Biochemist: One lysine gives this target site its character: it is a positive charge beside a largely greasy helical surface, and the starting antibody meets it with an aspartate. The target is an HNH endonuclease from Yersiniaceae, a member of a family of nucleic-acid-cutting enzymes, and the binder is an antibody Fv.
Target sequence: MVEALVMNKFTCGCCSDEFPITRREIHHKCPRFLGGSDDPSNLIDLCEACHHAIHQTSNGLFKGIDQTEGVLAYFEQDKIKSAKLIELAGIIVEAKRNNENAHREFSQPIVPIEFEYYQIHVKDAAKSLGLTVAEFMASAVIEKTNATLGLARNHSKASSKNQKSSRREERRY
Starting design, heavy and light variable domains: VH: QVQLVQSGAEVKKPGSSVKVSCKASGGSFSSYTDEVSWVRQAPGQGLEWMGGILVFFGLPNYAQKFQGRVTITADESTSTAYMELSSLRSEDTAVYYCAREEGFLGMDVWGQGTTVTVSS VL: DIQMTQSPSSVSTSVGDRVTITCRASQDIKNYLAWYQQKPGKAPKLLIYDASSLQSGVPSRFSGSGSGTDFTLTISTLQPEDFATYYCQQDFGTRYTFGGGTKVDIK
Numbering runs sequentially along each chain. The lysine is target Lys79, and its partner is L:Asp91. What surrounds them?

Structural biologist: The heavy chain covers the helices, with H:Tyr32, H:Phe56, H:Phe57 and H:Phe104 against target residues such as Ile86, Gly90, Val93 and Glu94. The light chain sits over the loop at target Glu76 and Gln77. Every verdict on binding here is computed from a modelled interface, and the structures are predictions too; nothing is measured.

Biochemist: Start with H:Tyr32, in CDR-H1. It lies on target Glu87, Gly90, Ile91 and Glu94, and hydrogen-bonds to Glu94. What does lysine in place of H:Tyr32 do?

Structural biologist: It ranks about level with the template, so the starting design stays. Lysine keeps the same four neighbours and exchanges the hydrogen bond for a salt bridge with target Glu94. The opposite charges probably make up for the lost aromatic ring.

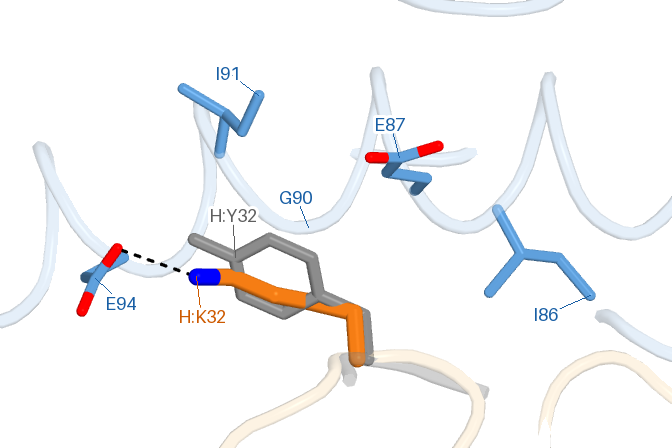
Lysine in place of H:Tyr32, with the old side chain in gray, the new one in orange and target residues in blue, including Glu87, Gly90, Ile91 and Glu94. Here and below, any dashes link polar atoms that lie close in one sampled model; the text follows the consensus of the predictions, so the two can differ.

Biochemist: Next, a double variant: serine in place of H:Thr33 in CDR-H1, and leucine in place of H:Phe57 in CDR-H2.

Structural biologist: The pair is predicted to bind much worse, and the template is unchanged. In the template, H:Thr33 touches target Ala83 and Ile86, while H:Phe57 rests on Leu61, Ile86, Gly90 and Val93, and its backbone hydrogen-bonds to Arg97. The model finds no trustworthy placement for the variant. Both mutations trim side chains that face the helices, which may loosen the fit, but the two effects can't be separated.

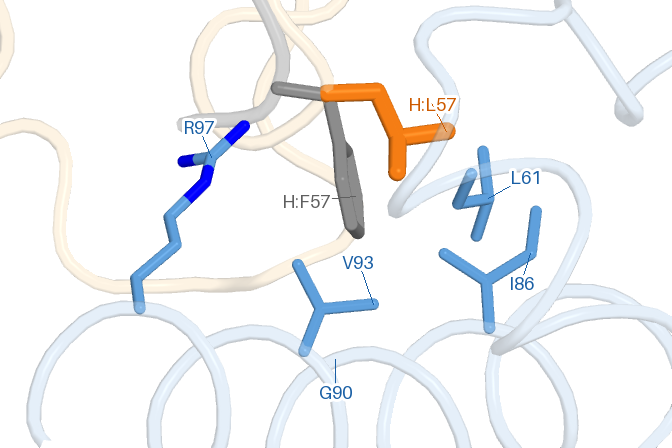
Leucine in place of H:Phe57, laid onto the template's pose, with target Leu61, Ile86, Gly90, Val93 and Arg97.

Biochemist: Now methionine in place of H:Tyr32, together with valine in place of L:Phe92 in CDR-L3, a residue that lies against target Gln77.

Structural biologist: The predicted effect is strongly negative, so neither mutation is kept. Methionine cannot offer target Glu94 the polar or charged partner that tyrosine and lysine do, and valine is smaller than phenylalanine over Gln77. Either could matter; with the binding pose itself uncertain, blame can't be assigned.

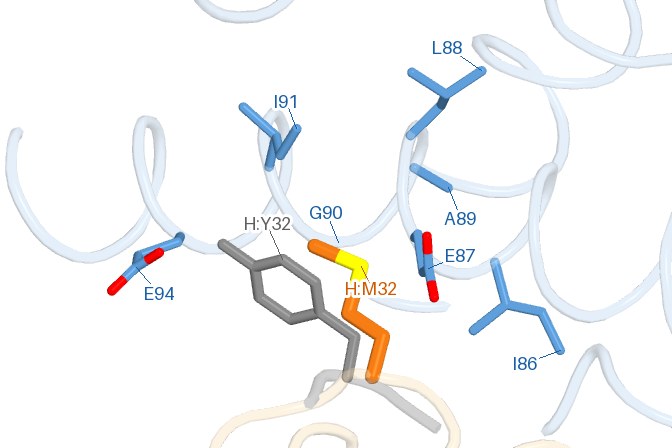
Methionine in place of H:Tyr32, laid onto the template's pose, with target Glu87, Gly90, Ile91 and Glu94 among the residues drawn.

Biochemist: What about aspartate in place of H:Leu105 in CDR-H3, combined with phenylalanine in place of L:Tyr32 in CDR-L1?

Structural biologist: This variant ranks much worse, and the template stands. H:Leu105 has no lasting contact with the target. L:Tyr32 does: its side chain hydrogen-bonds to the backbone of target Gln77 and lies on Gln77 and Lys79. Phenylalanine lacks the hydroxyl, so that hydrogen bond is presumably lost. The aspartate may do harm as well, and the pair leaves the question open.

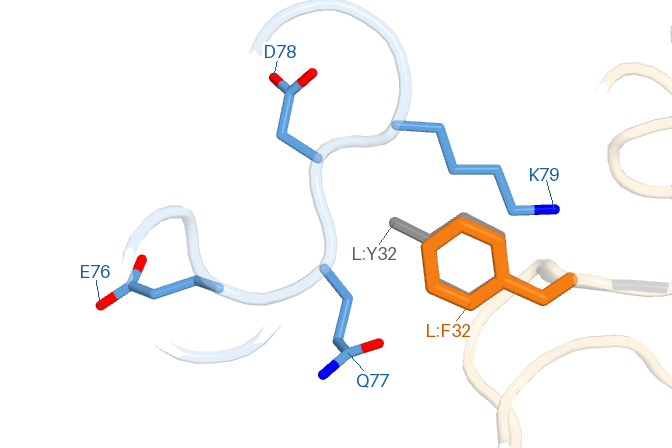
Phenylalanine in place of L:Tyr32, laid onto the template's pose, with target Glu76, Gln77, Asp78 and Lys79.

Biochemist: One residue further along CDR-H3 is H:Gly106, which has no steady contact with the target. Consider alanine there, alone.

Structural biologist: It is predicted to bind better and becomes the new template. Alanine doesn't touch the target steadily either, so the contacts don't account for the gain. Alanine is usually less flexible than glycine, so a steadier loop is one possible reason.

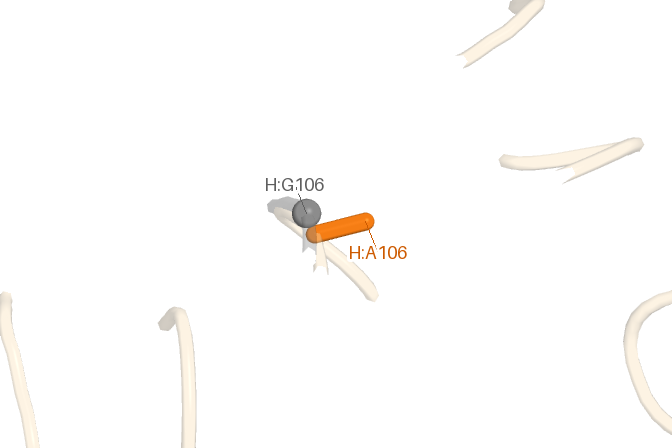
Alanine in place of H:Gly106, with no target residue close enough to be drawn.

Biochemist: With H:Ala106 carried forward, take alanine in place of H:Tyr32 plus tryptophan in place of L:Gly93. That glycine, in CDR-L3, only grazes target Leu72, Gln77 and Lys79.

Structural biologist: Predicted binding falls sharply, and the template keeps both original residues. Alanine is too small to replace tyrosine's contacts and has no polar group for target Glu94. Tryptophan puts a very large side chain where there was none. Either change could be responsible, and the modelled pose is too unsure to choose between them.

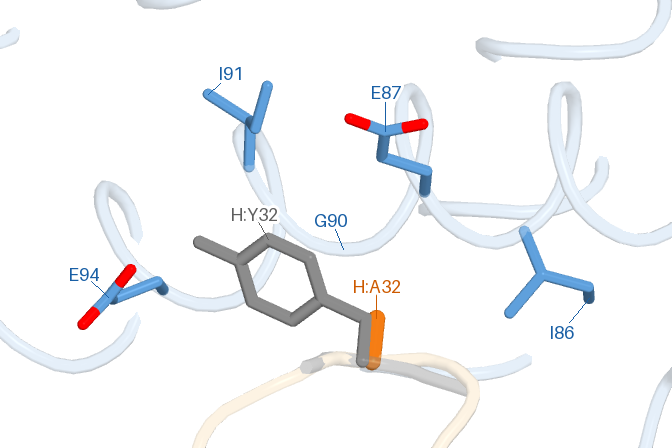
Alanine in place of H:Tyr32, laid onto the template's pose, with target Ile86, Glu87, Gly90, Ile91 and Glu94.

Biochemist: H:Phe29 is also in CDR-H1 but has no steady target contact. How does leucine in its place fare?

Structural biologist: It makes no real difference to the ranking, and the template is retained. Leucine doesn't reach the target either. The one recorded shift is at H:Phe56, which no longer touches target Val93, and that loss doesn't show in the predicted ranking.

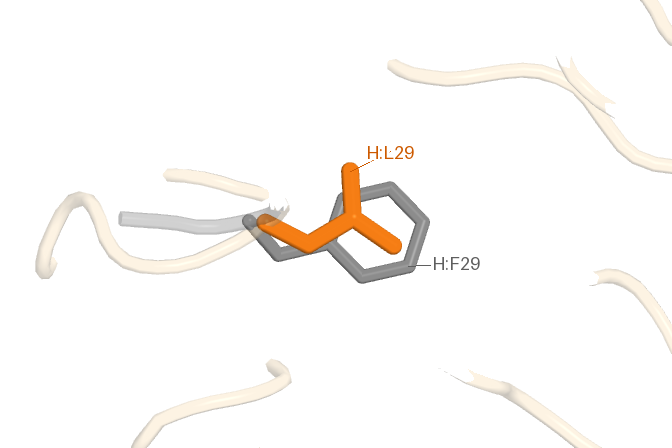
Leucine in place of H:Phe29, with no target residue close enough to be drawn.

Biochemist: On the light chain, L:Lys30 in CDR-L1 uses its side chain to hydrogen-bond to the backbone of target Glu76. Try asparagine there.

Structural biologist: The variant ranks worse, though it is not a collapse, and L:Lys30 stays. Asparagine makes no steady contact with the target, so the hydrogen bond is gone. Its side chain is shorter and uncharged, and probably can't reach as lysine does.

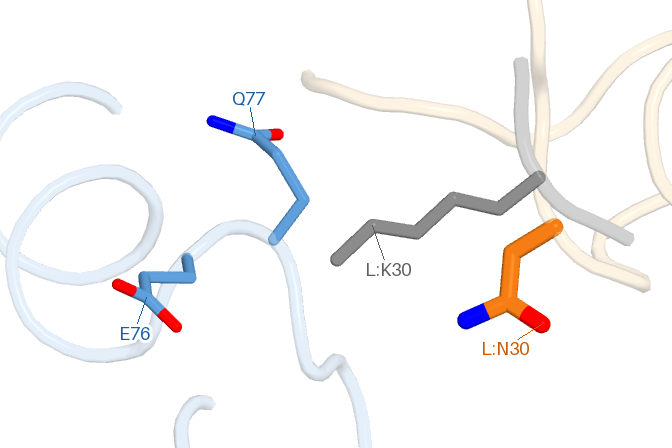
Asparagine in place of L:Lys30, with target Glu76 and Gln77.

Biochemist: Back to the heavy chain for two mutations: arginine in place of H:Pro60, a CDR-H2 residue at the fringe near target Asp66, and lysine in place of H:Phe104. That phenylalanine, in CDR-H3, covers target Lys79, Ser82, Ala83 and Ile86.

Structural biologist: Together they are predicted to bind much worse, and the template is unaltered. Lysine at 104 would bring a positive charge towards target Lys79 and give up an aromatic surface, a likely source of trouble. Still, the arginine came with it, and no reliable pose emerges to show what each one does.

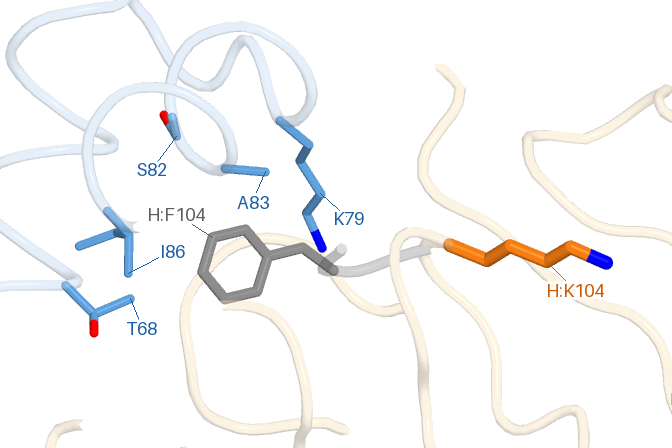
Lysine in place of H:Phe104, laid onto the template's pose, with target Thr68, Lys79, Ser82, Ala83 and Ile86.

Biochemist: Then phenylalanine in place of H:Tyr32, alongside valine in place of H:Phe56. The latter, in CDR-H2, lies on target Val93 and Glu94, and its backbone hydrogen-bonds to Arg97.

Structural biologist: The predicted effect is negative, and large; both template residues remain. Phenylalanine keeps tyrosine's ring but not the hydroxyl, so it can't hydrogen-bond to target Glu94 through its side chain. Valine offers much less surface than phenylalanine. The interface is not modelled with confidence, and the two losses stay entangled.

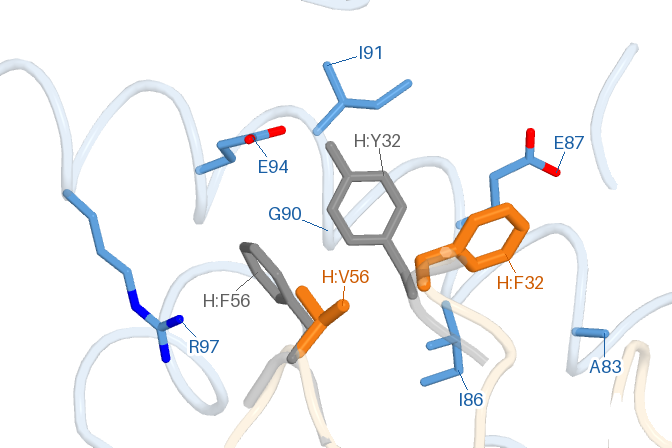
Phenylalanine in place of H:Tyr32 and valine in place of H:Phe56, laid onto the template's pose, with target Gly90, Ile91, Glu94 and Arg97 among the residues drawn.

Biochemist: Another pair: serine in place of H:Tyr32 and proline in place of L:Gly93.

Structural biologist: This one also ranks much worse and is not carried forward. Serine is polar but small, so it probably can't cover the surface that tyrosine does. Proline is rigid where glycine is flexible, which could disturb the light-chain loop. The prediction gives no dependable pose, and neither mutation is tested alone.

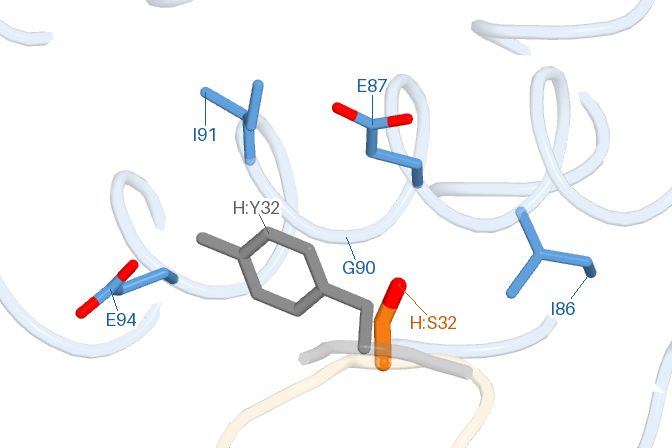
Serine in place of H:Tyr32, with target Ile86, Glu87, Gly90, Ile91 and Glu94.

Biochemist: Now glutamine in place of H:Phe104, with tryptophan in place of L:Phe92.

Structural biologist: Predicted binding is much worse, so both phenylalanines stay. Glutamine is polar and a poor match for the greasy contacts with target Ala83 and Ile86. Tryptophan remains aromatic but is bulkier, and may not fit over target Gln77. Here too the pose is uncertain and the effects are joined.

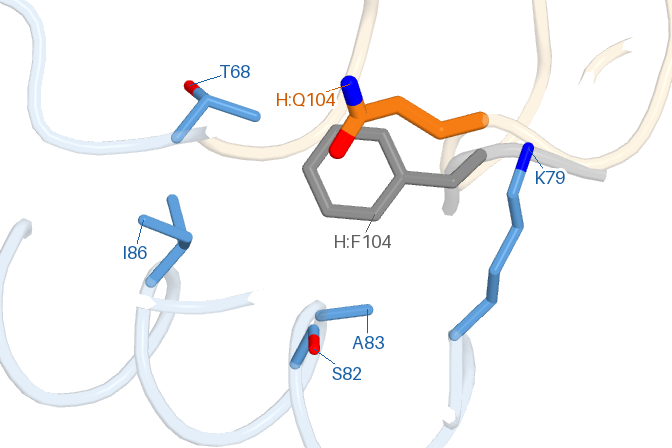
Glutamine in place of H:Phe104, laid onto the template's pose, with target Thr68, Lys79, Ser82, Ala83 and Ile86.

Biochemist: H:Leu59, in CDR-H2, sits on the loop at target Gly64 and Asp66. What follows from histidine there, by itself?

Structural biologist: A much worse predicted ranking, and this time a single mutation is accountable. The template keeps leucine. Histidine is more polar, so it probably gives up greasy contact with the loop, though the model can't place the variant well enough to show what replaces it.

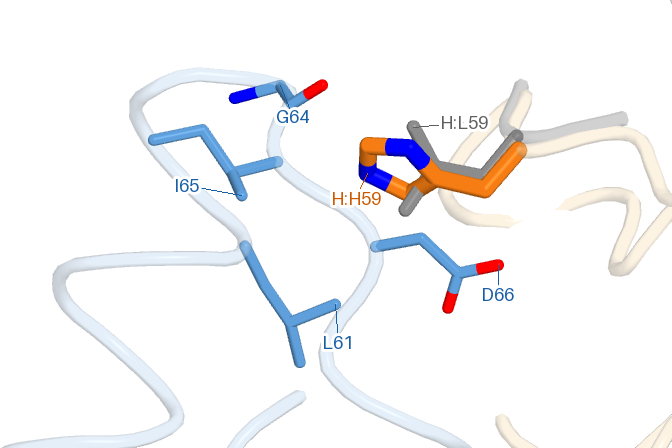
Histidine in place of H:Leu59, laid onto the template's pose, with target Leu61, Gly64, Ile65 and Asp66.

Biochemist: Two CDR-H1 residues without steady target contact come next: glycine in place of H:Ser31 and lysine in place of H:Glu35.

Structural biologist: The pair ranks better, and both mutations join H:Ala106 in the new template. Neither new residue holds a steady contact with the target, so the contacts don't explain the improvement, nor do they say which mutation matters.

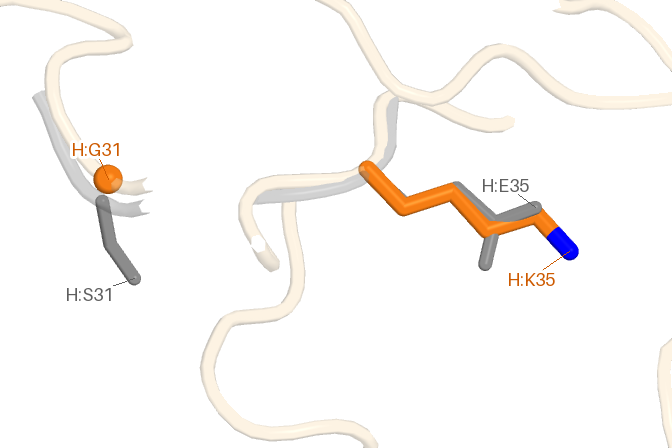
Glycine in place of H:Ser31 and lysine in place of H:Glu35, with no target residue close enough to be drawn.

Biochemist: On that template H:Phe104 touches target Thr68, Lys79, Ser82, Ala83 and Ile86. What of valine in its place, alone?

Structural biologist: No clear change is predicted, and phenylalanine is kept. Valine retains only the contact with target Lys79, so the ranking holds despite a smaller footprint. Valine is still greasy, which may be part of why it is tolerated.

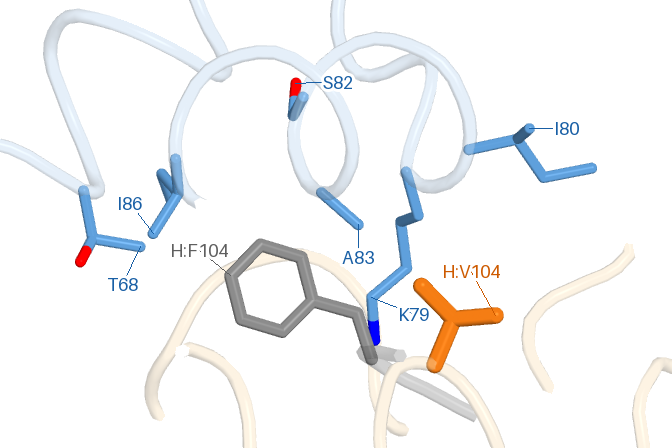
Valine in place of H:Phe104, with target Thr68, Lys79, Ser82, Ala83 and Ile86 among the residues drawn.

Biochemist: And glutamate in place of H:Phe56, again as a single mutation?

Structural biologist: It is predicted to bind much worse, and the template stays put. The backbone hydrogen bond to target Arg97 survives, but glutamate brings a negative charge close to target Glu94, and repulsion is the likely problem. Nearby, H:Tyr32 loses its packing against Glu94 and H:Phe57 its contact with Ile86. L:Lys30 gains a contact with Gln77, which doesn't rescue the ranking.

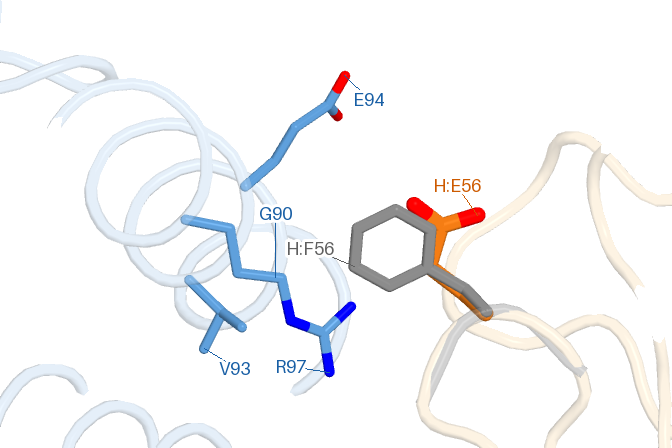
Glutamate in place of H:Phe56, with target Gly90, Val93, Glu94 and Arg97.

Biochemist: Finally, leucine in place of H:Phe56 with alanine in place of L:Gly93.

Structural biologist: The predicted ranking drops a long way, and neither is adopted. Leucine keeps the backbone hydrogen bond to target Arg97 but loses the side-chain contact with Glu94, perhaps because it is smaller and not aromatic. H:Phe57 again loses Ile86, and alanine has no steady contact. The leucine is a plausible cause, not an isolated one.

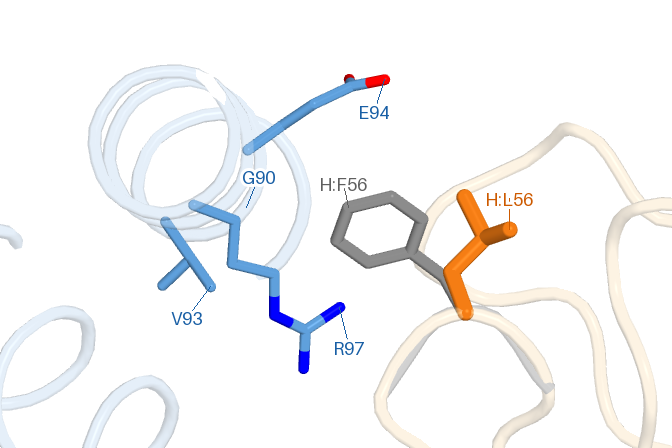
Leucine in place of H:Phe56, with target Gly90, Val93, Glu94 and Arg97.

Biochemist: So which design stands at the end?

Structural biologist: The template with H:Gly31, H:Lys35 and H:Ala106. It ranks far better than the starting design, and its interface is modelled with confidence.
Final design: VH: QVQLVQSGAEVKKPGSSVKVSCKASGGSFSGYTDKVSWVRQAPGQGLEWMGGILVFFGLPNYAQKFQGRVTITADESTSTAYMELSSLRSEDTAVYYCAREEGFLAMDVWGQGTTVTVSS VL: DIQMTQSPSSVSTSVGDRVTITCRASQDIKNYLAWYQQKPGKAPKLLIYDASSLQSGVPSRFSGSGSGTDFTLTISTLQPEDFATYYCQQDFGTRYTFGGGTKVDIK

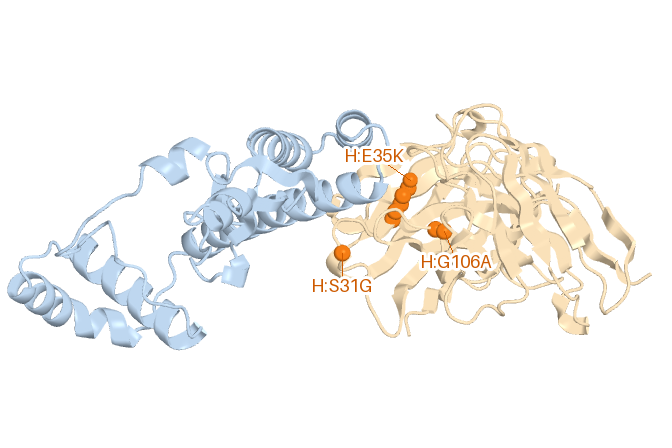
The whole final complex, with the target in pale blue, the binder in pale orange and the side chains that differ from the start as orange spheres.

Biochemist: What does this target want from a binder?

Structural biologist: The predictions favor a broad aromatic and greasy heavy-chain surface on the helices. At H:56 they favor phenylalanine: glutamate alone fails badly beside target Glu94, and valine and leucine fail in pairs. H:59 favors leucine over histidine. H:104 accepts phenylalanine or valine, while lysine and glutamine look doubtful, though each was tested with a partner. H:32 suits a side chain that covers the helix and also engages Glu94, as tyrosine and lysine do.

Biochemist: And the light chain?

Structural biologist: L:30 favors lysine, which reaches the backbone of target Glu76. L:Asp91 pairs its charge with target Lys79, a sensible match that no variant tests. Changes at L:32, L:92 and L:93 appear only in losing pairs, so caution is fair but proof is lacking. Avoid negative charge near Glu94, and don't overlook residues off the interface: every predicted gain here comes from them, for reasons the contacts don't reveal.